The site studied on the bacterial RNA-binding protein KhpA posed two chemical problems at once. Its strands and tail were crowded with carboxylates, which are costly to take out of water, while the neighbouring helical surface offered methionine, isoleucine and glycines that left backbone exposed. An antibody Fv was varied against this site in rounds of several changes, each compared with the reference, the best design so far. Every structure, and every gain, loss or tie described here, was estimated by computation rather than measured.

The target sequence was: MKEFLEYVARSLVDKPEAVHIDVEDDEGEVTLTLMVDEADMGRVIGRDGRIANAIRSLLRVMAARSGQHVELEIEPND

The starting Fv was: VH: DVQLQESGPSLVKPSQTLSLTCSVTGDSIKNVIWSWIRKFPGNRLEYMGYVTSDGFTFYNPSLKSRISITRDTSKNQYYLDLNSVTTEDTATYYCANYSLTYWGQGTLVTVSA VL: DIVLTQSPATLSVTPGNSVSLSCRASQSVRRRFHWYQQKSHESPRLLIKYATKRMSGIPSRFSGSGSGTDFTLSINSVETEDFGMYFCQQYRNGLYTFGGGTKLEIK

Folding the sequences together gives this model.
Amino acid sequence: MKEFLEYVARSLVDKPEAVHIDVEDDEGEVTLTLMVDEADMGRVIGRDGRIANAIRSLLRVMAARSGQHVELEIEPND
Amino acid sequence: DVQLQESGPSLVKPSQTLSLTCSVTGDSIKNVIWSWIRKFPGNRLEYMGYVTSDGFTFYNPSLKSRISITRDTSKNQYYLDLNSVTTEDTATYYCANYSLTYWGQGTLVTVSA
Amino acid sequence: DIVLTQSPATLSVTPGNSVSLSCRASQSVRRRFHWYQQKSHESPRLLIKYATKRMSGIPSRFSGSGSGTDFTLSINSVETEDFGMYFCQQYRNGLYTFGGGTKLEIK
């Protein structure tokens, strides 16, 4: 899940070197925090959140295959 | 320093569209995401949404059917349109940057027949 | 949706005394939990980010603590300039949510 998210995020942004992903796992409740440069927030969220929601859908399918639940948080760096 | 200034009508009739402008000056760091927030009578704050300089938007789901946030980057101006207003939309409206560290002074909009 | 509940709604204090303001979240809050001050006729001002980190220029008499669902803003030795509204705020997935506020007023 982390590697997939990193690959997709780096492909969408103007500053791929600023992409960072923190993982929290609380007994199968996984939270992925995607951090990008502020200028790239729109590129990962998309109009009306369409890109972020597509990514969430794919992550949920991946998590379900291993019996997990996933939440995606998207934040600017610092 | 970044300065933000809200402008627009102070009185809007029910069922009309509330339209406000945020003018930004002094932004040497080139902030790229601009937000609208409102404060109701009784001091409740509500985040309304944002627009990026590229035109991407996020809207609070509670407002999604009525809100539009747009921009004119050549004028460094950002616009709020709120459709079909009621008296419950009476509030002080603020524009701010994405991190909510720079705020305009706010403008009171009263919705009244 | 996360609901932030601030208490008390109003806090009356004599200058020089210390106070604590409470904010309780309906769910565990992620890293972006902040405190704002709004004085009369002013815009909101960020005081403390990430629950505990004072912004540059904020006096050391202000401090934040807490995690998860329970957060506290403490003001040691309140000064007359401190009276006004205080809001807690969290951020999740593009949406900022604010508490209902605590009014700090002179006793």

Numbering runs sequentially along each chain, with no antibody scheme. Binder residues are marked VH or VL, and unmarked residues belong to KhpA.

In the first round, VH G55A, VH F56L and VL R31I were together predicted to weaken binding. In the starting design, the ring of VH F56 lay over G42, G46 and R47, VL R31 formed a salt bridge with E75, and VH G55 had no lasting contact. The variant could not be placed reliably, so any cost of removing the ring or the charge remained an inference.

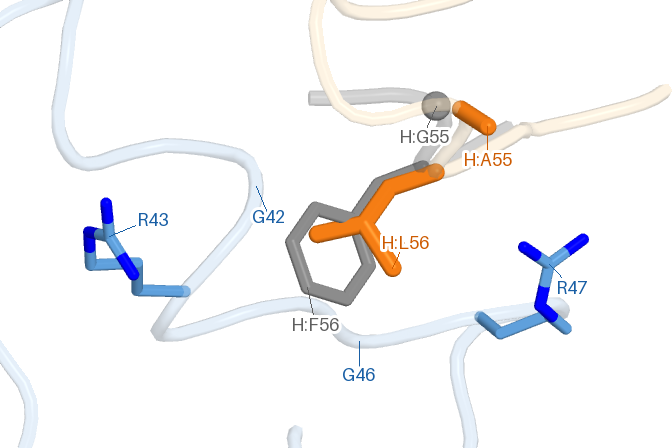
VH F56L and VH G55A near G42, R43, G46 and R47, with the variant laid onto the reference pose, old side chains in gray, new ones in orange and target residues in blue. The close-ups each come from a single predicted structure, whose polar contacts are dashed; the description keeps to bonds found in a majority of the models.

For VH T52N, VH G55I and VL R31V, the prediction was sharply lower binding. VH T52 had only grazed G42, and no dependable pose emerged for the variant. Valine could not preserve the ion pair of VL R31 with E75, and a branched residue replacing glycine may have strained CDR-H2.

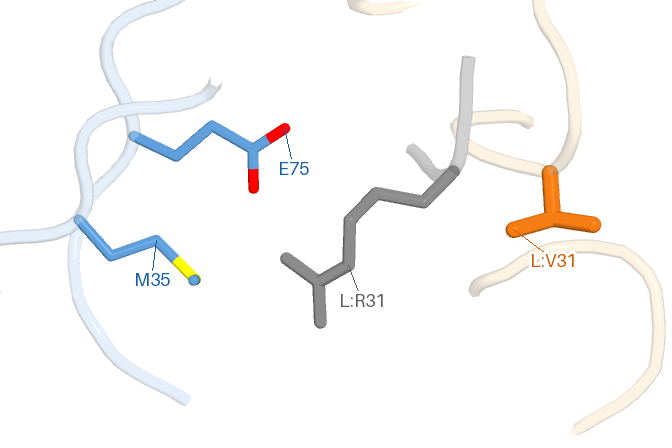
VL R31V near M35 and E75, with the variant laid onto the reference pose.

After VH I33V, VL R31K and VL Y91S, the modelled interface was plausibly less stable. VH I33 had rested against E38 and M41, while VL Y91 had touched E75 and hydrogen-bonded to the I74 backbone. The new arrangement was uncertain. Lysine conserved the charge, but shrinking the other two side chains may have left gaps.

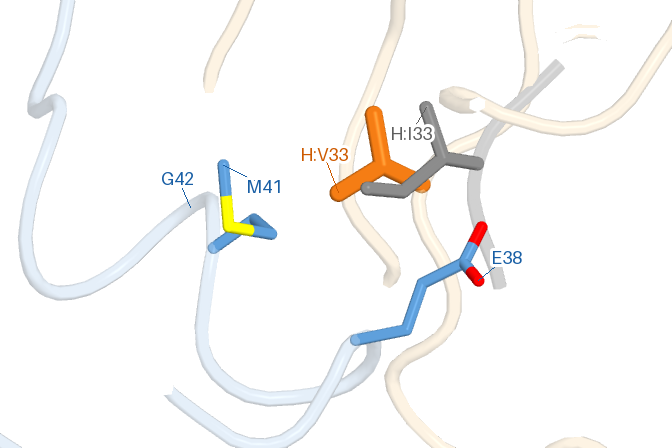
VH I33V beside E38, M41 and G42.

Carrying VH D54S, VH F56M and VL Y91I, the binder was predicted to interact more weakly than the reference. VH D54 had made only marginal contact with R43, whereas both aromatic residues lay against the target. Isoleucine also lacked the tyrosine's hydroxyl, although without a trustworthy pose the cause stayed open.

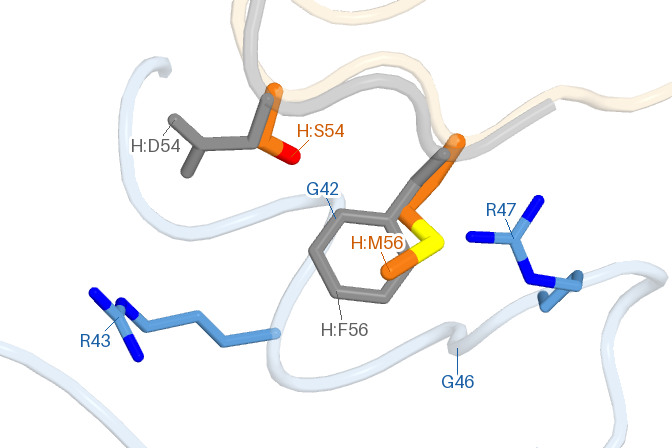
VH F56M and VH D54S beside G42, R43, G46 and R47.

The combination of VH Y98E, VL Y50R and VL N93Q was expected to weaken the complex greatly. VH Y98 had covered M41 and P76, VL Y50 had skimmed D78, and VL N93 had held E73 through packing and a backbone hydrogen bond. The variant's position was unresolved, but glutamate seemed poorly suited to a nonpolar patch surrounded by acids.

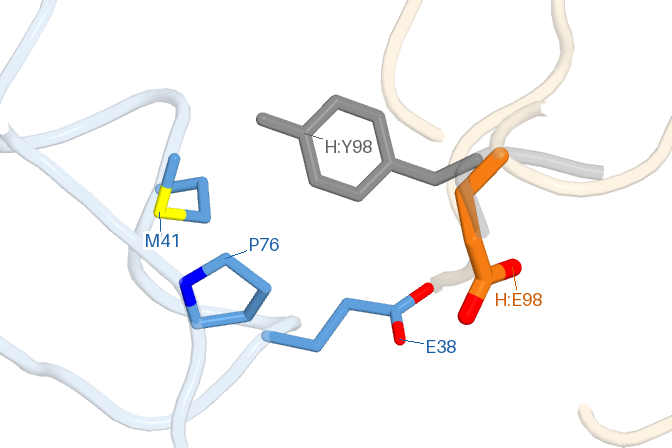
VH Y98E near E38, M41 and P76, with the variant laid onto the reference pose.

In the sixth round, VH F58I, VH S99R and VL N93Q were predicted to strengthen binding greatly. Neither VH position had previously held a steady contact. Now VH I58 met I45, and VH R99 lay against P76, hydrogen-bonded to its backbone and paired with D78. VL Q93 kept the backbone bond to E73 but lost the packing. Elsewhere, VH I33 and VH S53 gained hydrogen bonds to E38 and A39, respectively, and VH T52 settled onto G42. An aliphatic group on the helix and a cation at the acidic tail made chemical sense, though no change was isolated. All three were carried forward in the new reference.

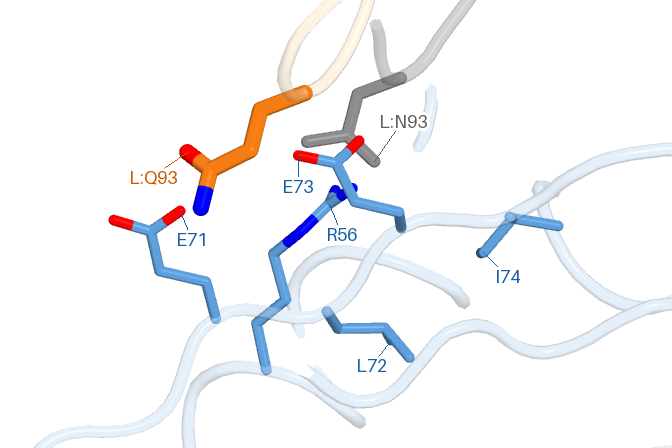
VL N93Q among R56, E71, L72, E73 and I74.

For VH I29N, VH F56V and VL R92K, predicted binding went up. VH V56 retained G42 and G46 and exchanged R47 for I45, suggesting that a compact branched group fitted this surface. VL K92 preserved the arginine's salt bridge with E71, and VH position 29 stayed out of steady contact. VH R99 gained a bridge to E38 and VL Q93 reached R56, while VH D54 lost a bridge to R43. This variant, with all three changes, became the reference.

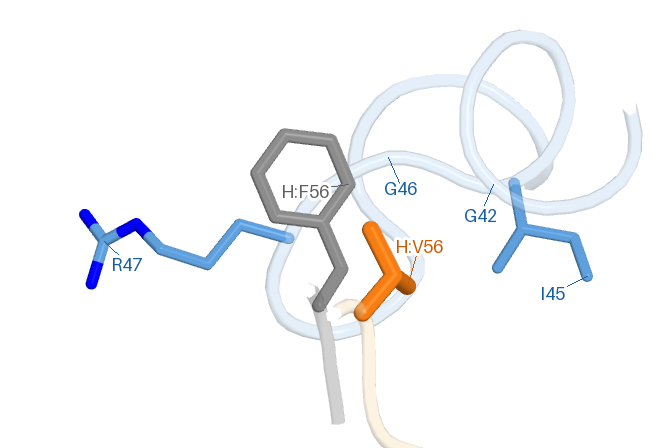
VH F56V beside G42, I45, G46 and R47.

With VH I33F, VL R31S and VL Y91G, the computed interface appeared far less stable. VL S31 lacked the arginine's salt bridge, which in this reference went to E24, and VL G91 gave up both packing and hydrogen bonding with E75. VH F33 still touched E38 and M41, but its backbone bond to E38 vanished, as did that of VH V32. The larger ring may have displaced the loop.

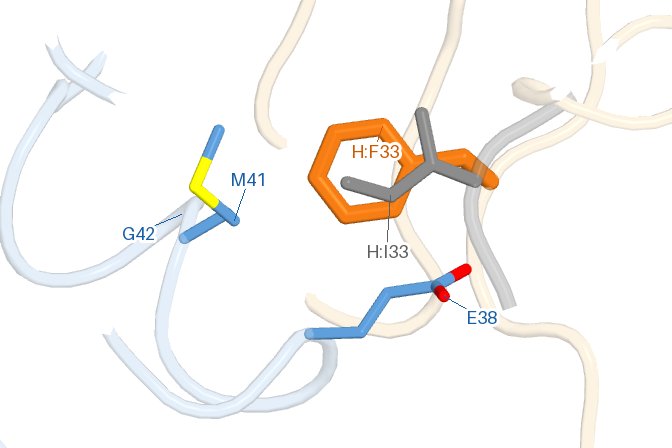
VH I33F beside E38, M41 and G42.

Bearing VH K30R, VH V32M and VH D54P, the binder formed a much weaker predicted interaction than the reference. The first two changes left their contacts around E38 and A39 intact. VH P54, however, lost G42, VH S53 lost its bond to the A39 backbone, and VH Y98 left M41. Proline restricts backbone geometry and may have distorted CDR-H2.

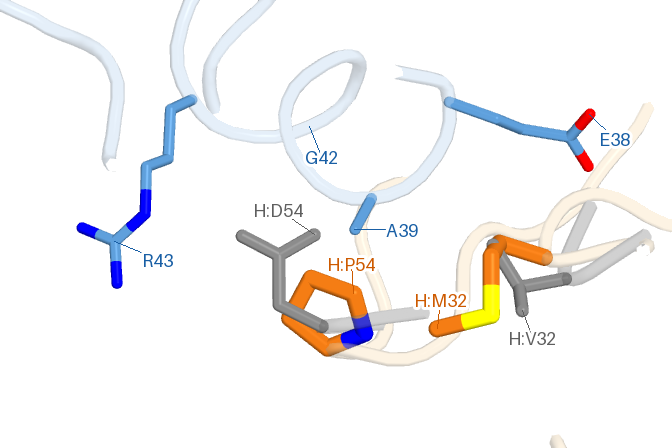
VH V32M and VH D54P near E38, A39, G42 and R43.

Together, VH N31K, VH V32G and VH I33T were expected to leave the complex about as stable as before. Where asparagine had merely brushed E38, VH K31 paired with D37 and touched A39, though close to the like charge of K15. VH G32 almost lost contact, and VH T33 kept only its backbone bond to E38. New interactions, including a bond from VH Y98 to the I74 backbone, may have offset the losses. The changes were not retained.

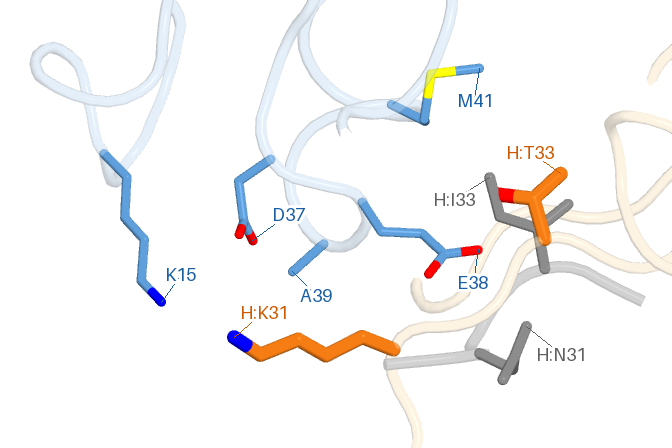
VH I33T and VH N31K near K15, D37, E38, A39 and M41.

In the eleventh round, VH R99H, VL R31Y and VL G94L were predicted to weaken binding. VH H99 stayed against P76 but lost the bridges to E38 and D78 and the bonds to the P76 and N77 backbone. VL Y31 no longer engaged E24, and neighbouring VL R30 lost its hydrogen bonds. A new contact between VL L94 and I45 apparently did not compensate.

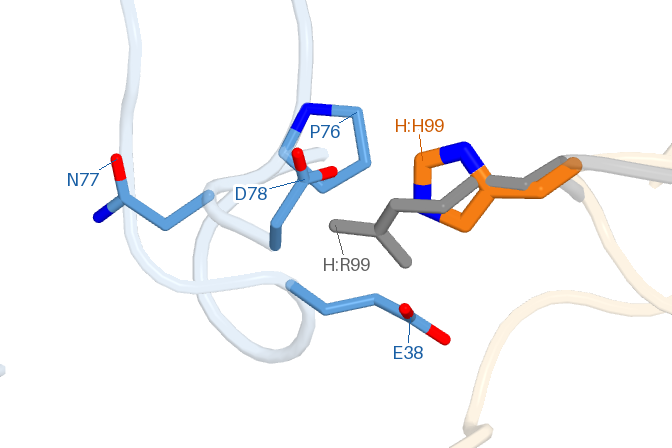
VH R99H beside E38, P76, N77 and D78.

For VH T52S, VH S53R and VH I58V, computed binding fell steeply. VH S52 lost G42, VH R53 failed to reproduce the serine's bond to the A39 backbone, and VH V58 scarcely reached I45. Two of these changes removed just one carbon each, while the third added considerable bulk, suggesting that CDR-H2 depended on a close fit to the helix.

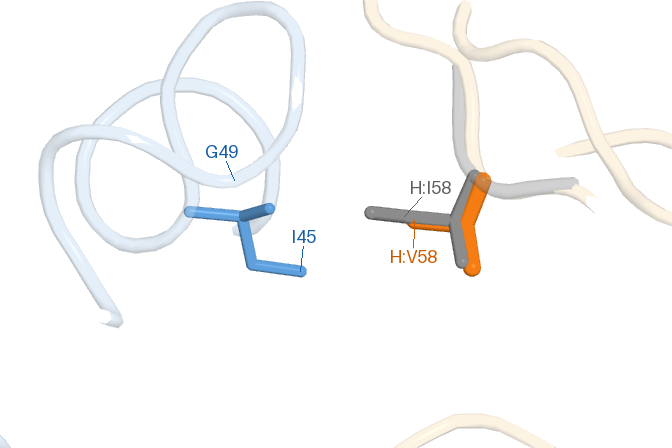
VH I58V beside I45 and G49.

After VH Y50F, VH R99K and VL Y50L, the modelled interface was plausibly as stable as before, and the reference was kept. VH F50 maintained contact with I45 without the hydroxyl, and VL L50 lost only a glancing contact with E75. VH K99 retained P76 and the bond to the N77 backbone but neither salt bridge, implying that those particular pairings were not indispensable.

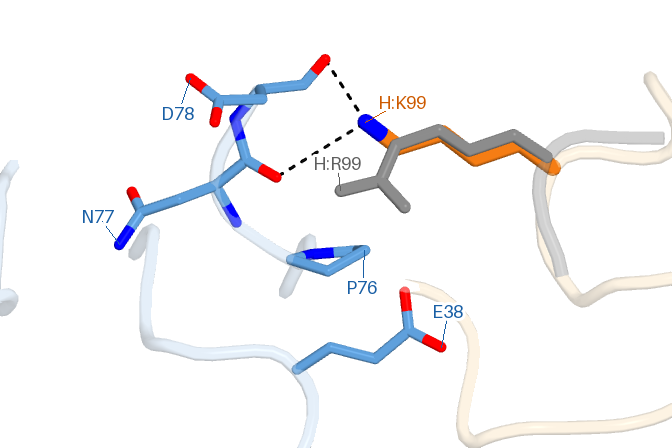
VH R99K beside E38, P76, N77 and D78.

Carrying VH N31L, VH Y98L and VL R30K, the binder was predicted to hold the target less firmly than the reference. VH L31 remained peripheral, while VH L98 kept P76 but lost M41. VL K30 preserved hydrogen bonds to T31 and the E29 backbone, yet lost the E24 bridge and the packing against T31. Arginine's broad guanidinium group may have served several partners better than a single amine.

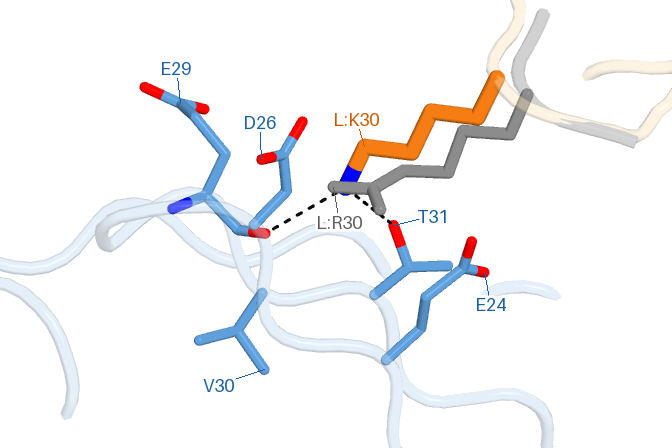
VL R30K among E24, D26, E29, V30 and T31.

The set VH D54H, VL R32L and VL Q93N was expected to weaken the complex severely. VL R32 had bonded to T33, lain against E73 and paired with E75, whereas leucine merely touched E75. The shorter VL N93 lost R56 and the backbone bond to E73. VH H54 traded G42 for contacts with A39 and R43, which seemingly could not balance the losses along the strands.

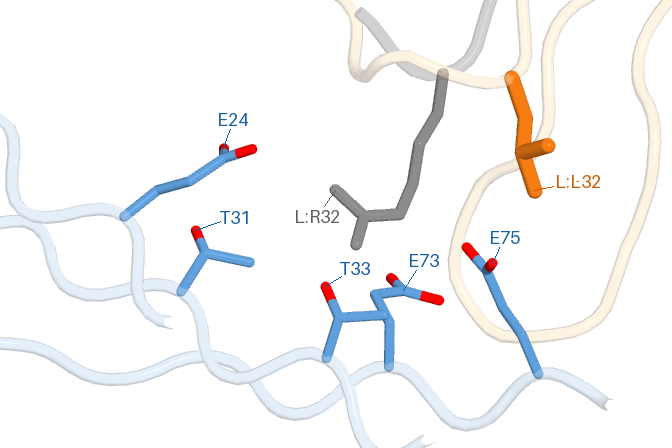
VL R32L among E24, T31, T33, E73 and E75.

In the sixteenth round, VH I33K, VH V56E and VL K92N were predicted to weaken binding greatly. The Fv adopted a different pose, with VH K33 contacting D22, M35 and D78 instead of E38 and M41. VH E56 left the surface around I45, and VL N92 lost E71. The cost of burying charges at formerly nonpolar positions may have driven the shift.

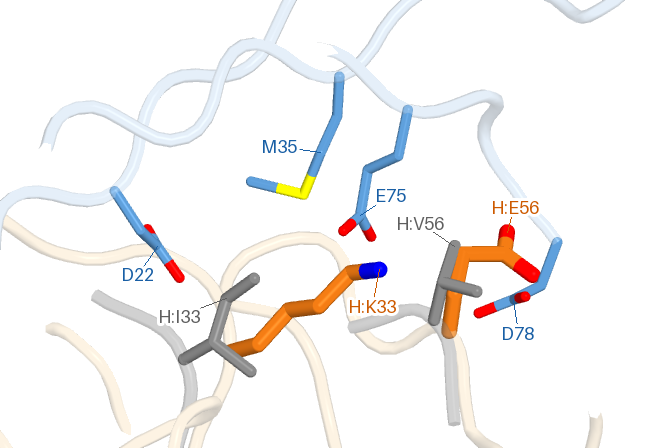
VH I33K and VH V56E with D22, M35, E75 and D78, the old binder laid onto the new pose.

For VH Y98R, VL R31N and VL G94S, predicted binding dropped sharply, and no reliable pose was found. The changes removed the ring over M41 and P76, the cation facing E24, and a glycine at the fringe of E73. Even on so acidic a target, arginine was probably a poor partner for a nonpolar patch.

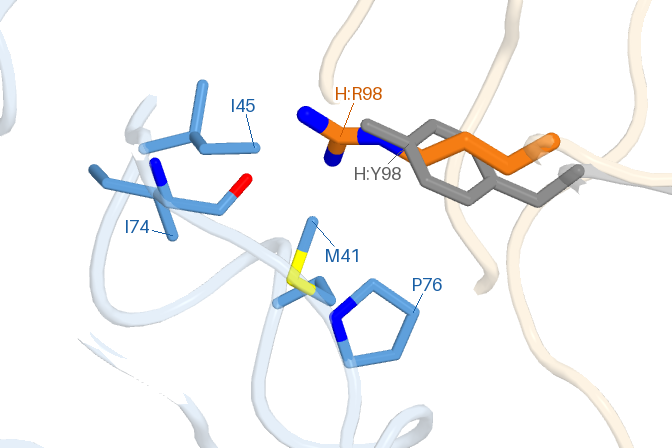
VH Y98R near M41, I45, I74 and P76, with the variant laid onto the reference pose.

Following VH T57E, VH Y98N and VL R30I, the computed interface appeared much less stable. VH E57 lost a faint contact with D48, perhaps through repulsion, and VH N98 reached P76 but not M41. VL I30 still touched T31 but made none of the arginine's polar contacts. VL K92 also lost E71, although VL R31 gained a bridge to E75.

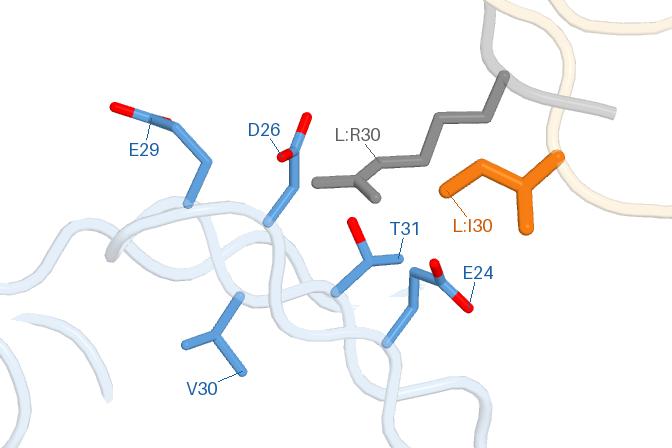
VL R30I among E24, D26, E29, V30 and T31.

The best design overall came from the seventh round and combined VH I29N, VH F56V, VH F58I, VH S99R, VL R92K and VL N93Q. It was predicted to bind far better than the starting Fv, through a confidently modelled interface.

Its sequence was: VH: DVQLQESGPSLVKPSQTLSLTCSVTGDSNKNVIWSWIRKFPGNRLEYMGYVTSDGVTIYNPSLKSRISITRDTSKNQYYLDLNSVTTEDTATYYCANYRLTYWGQGTLVTVSA VL: DIVLTQSPATLSVTPGNSVSLSCRASQSVRRRFHWYQQKSHESPRLLIKYATKRMSGIPSRFSGSGSGTDFTLSINSVETEDFGMYFCQQYKQGLYTFGGGTKLEIK

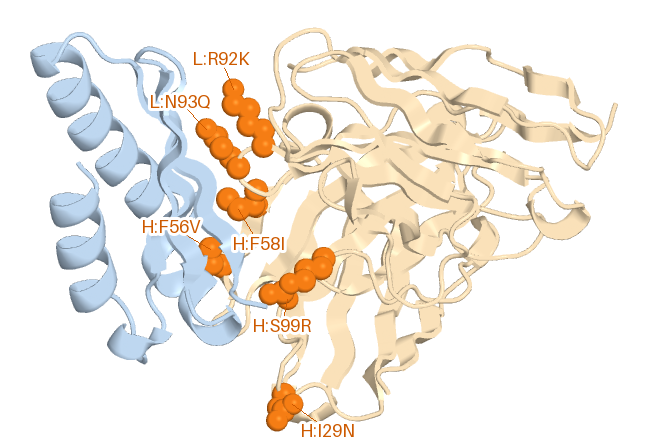
The final complex, with KhpA in pale blue, the binder in pale orange and side chains differing from the start as orange spheres.

Because changes always came in groups, the preferences at single positions remained inferences. Along the acidic strands, the predictions favored arginines at VL 30, 31 and 32 facing E24, T31, T33 and E75, tyrosine at VL 91, a cation at VL 92 opposite E71, and glutamine at VL 93 beside R56 and E73. At the tail, they favored a long cation at VH 99, either arginine or lysine, able to reach the target backbone.

On the helical surface, they favored tyrosine at VH 98 spanning M41 and P76, valine at VH 56, isoleucine at VH 58 and an aromatic ring at VH 50 around I45, and threonine and serine at VH 52 and 53 against G42 and A39. VH 32 and 33 held E38 through their backbones, though smaller residues were tolerated alongside VH N31K. The predictions argued against charges at VH 33, 56 or 98, proline or added bulk at VH 53 to 55, and stripping cations from the VL loops.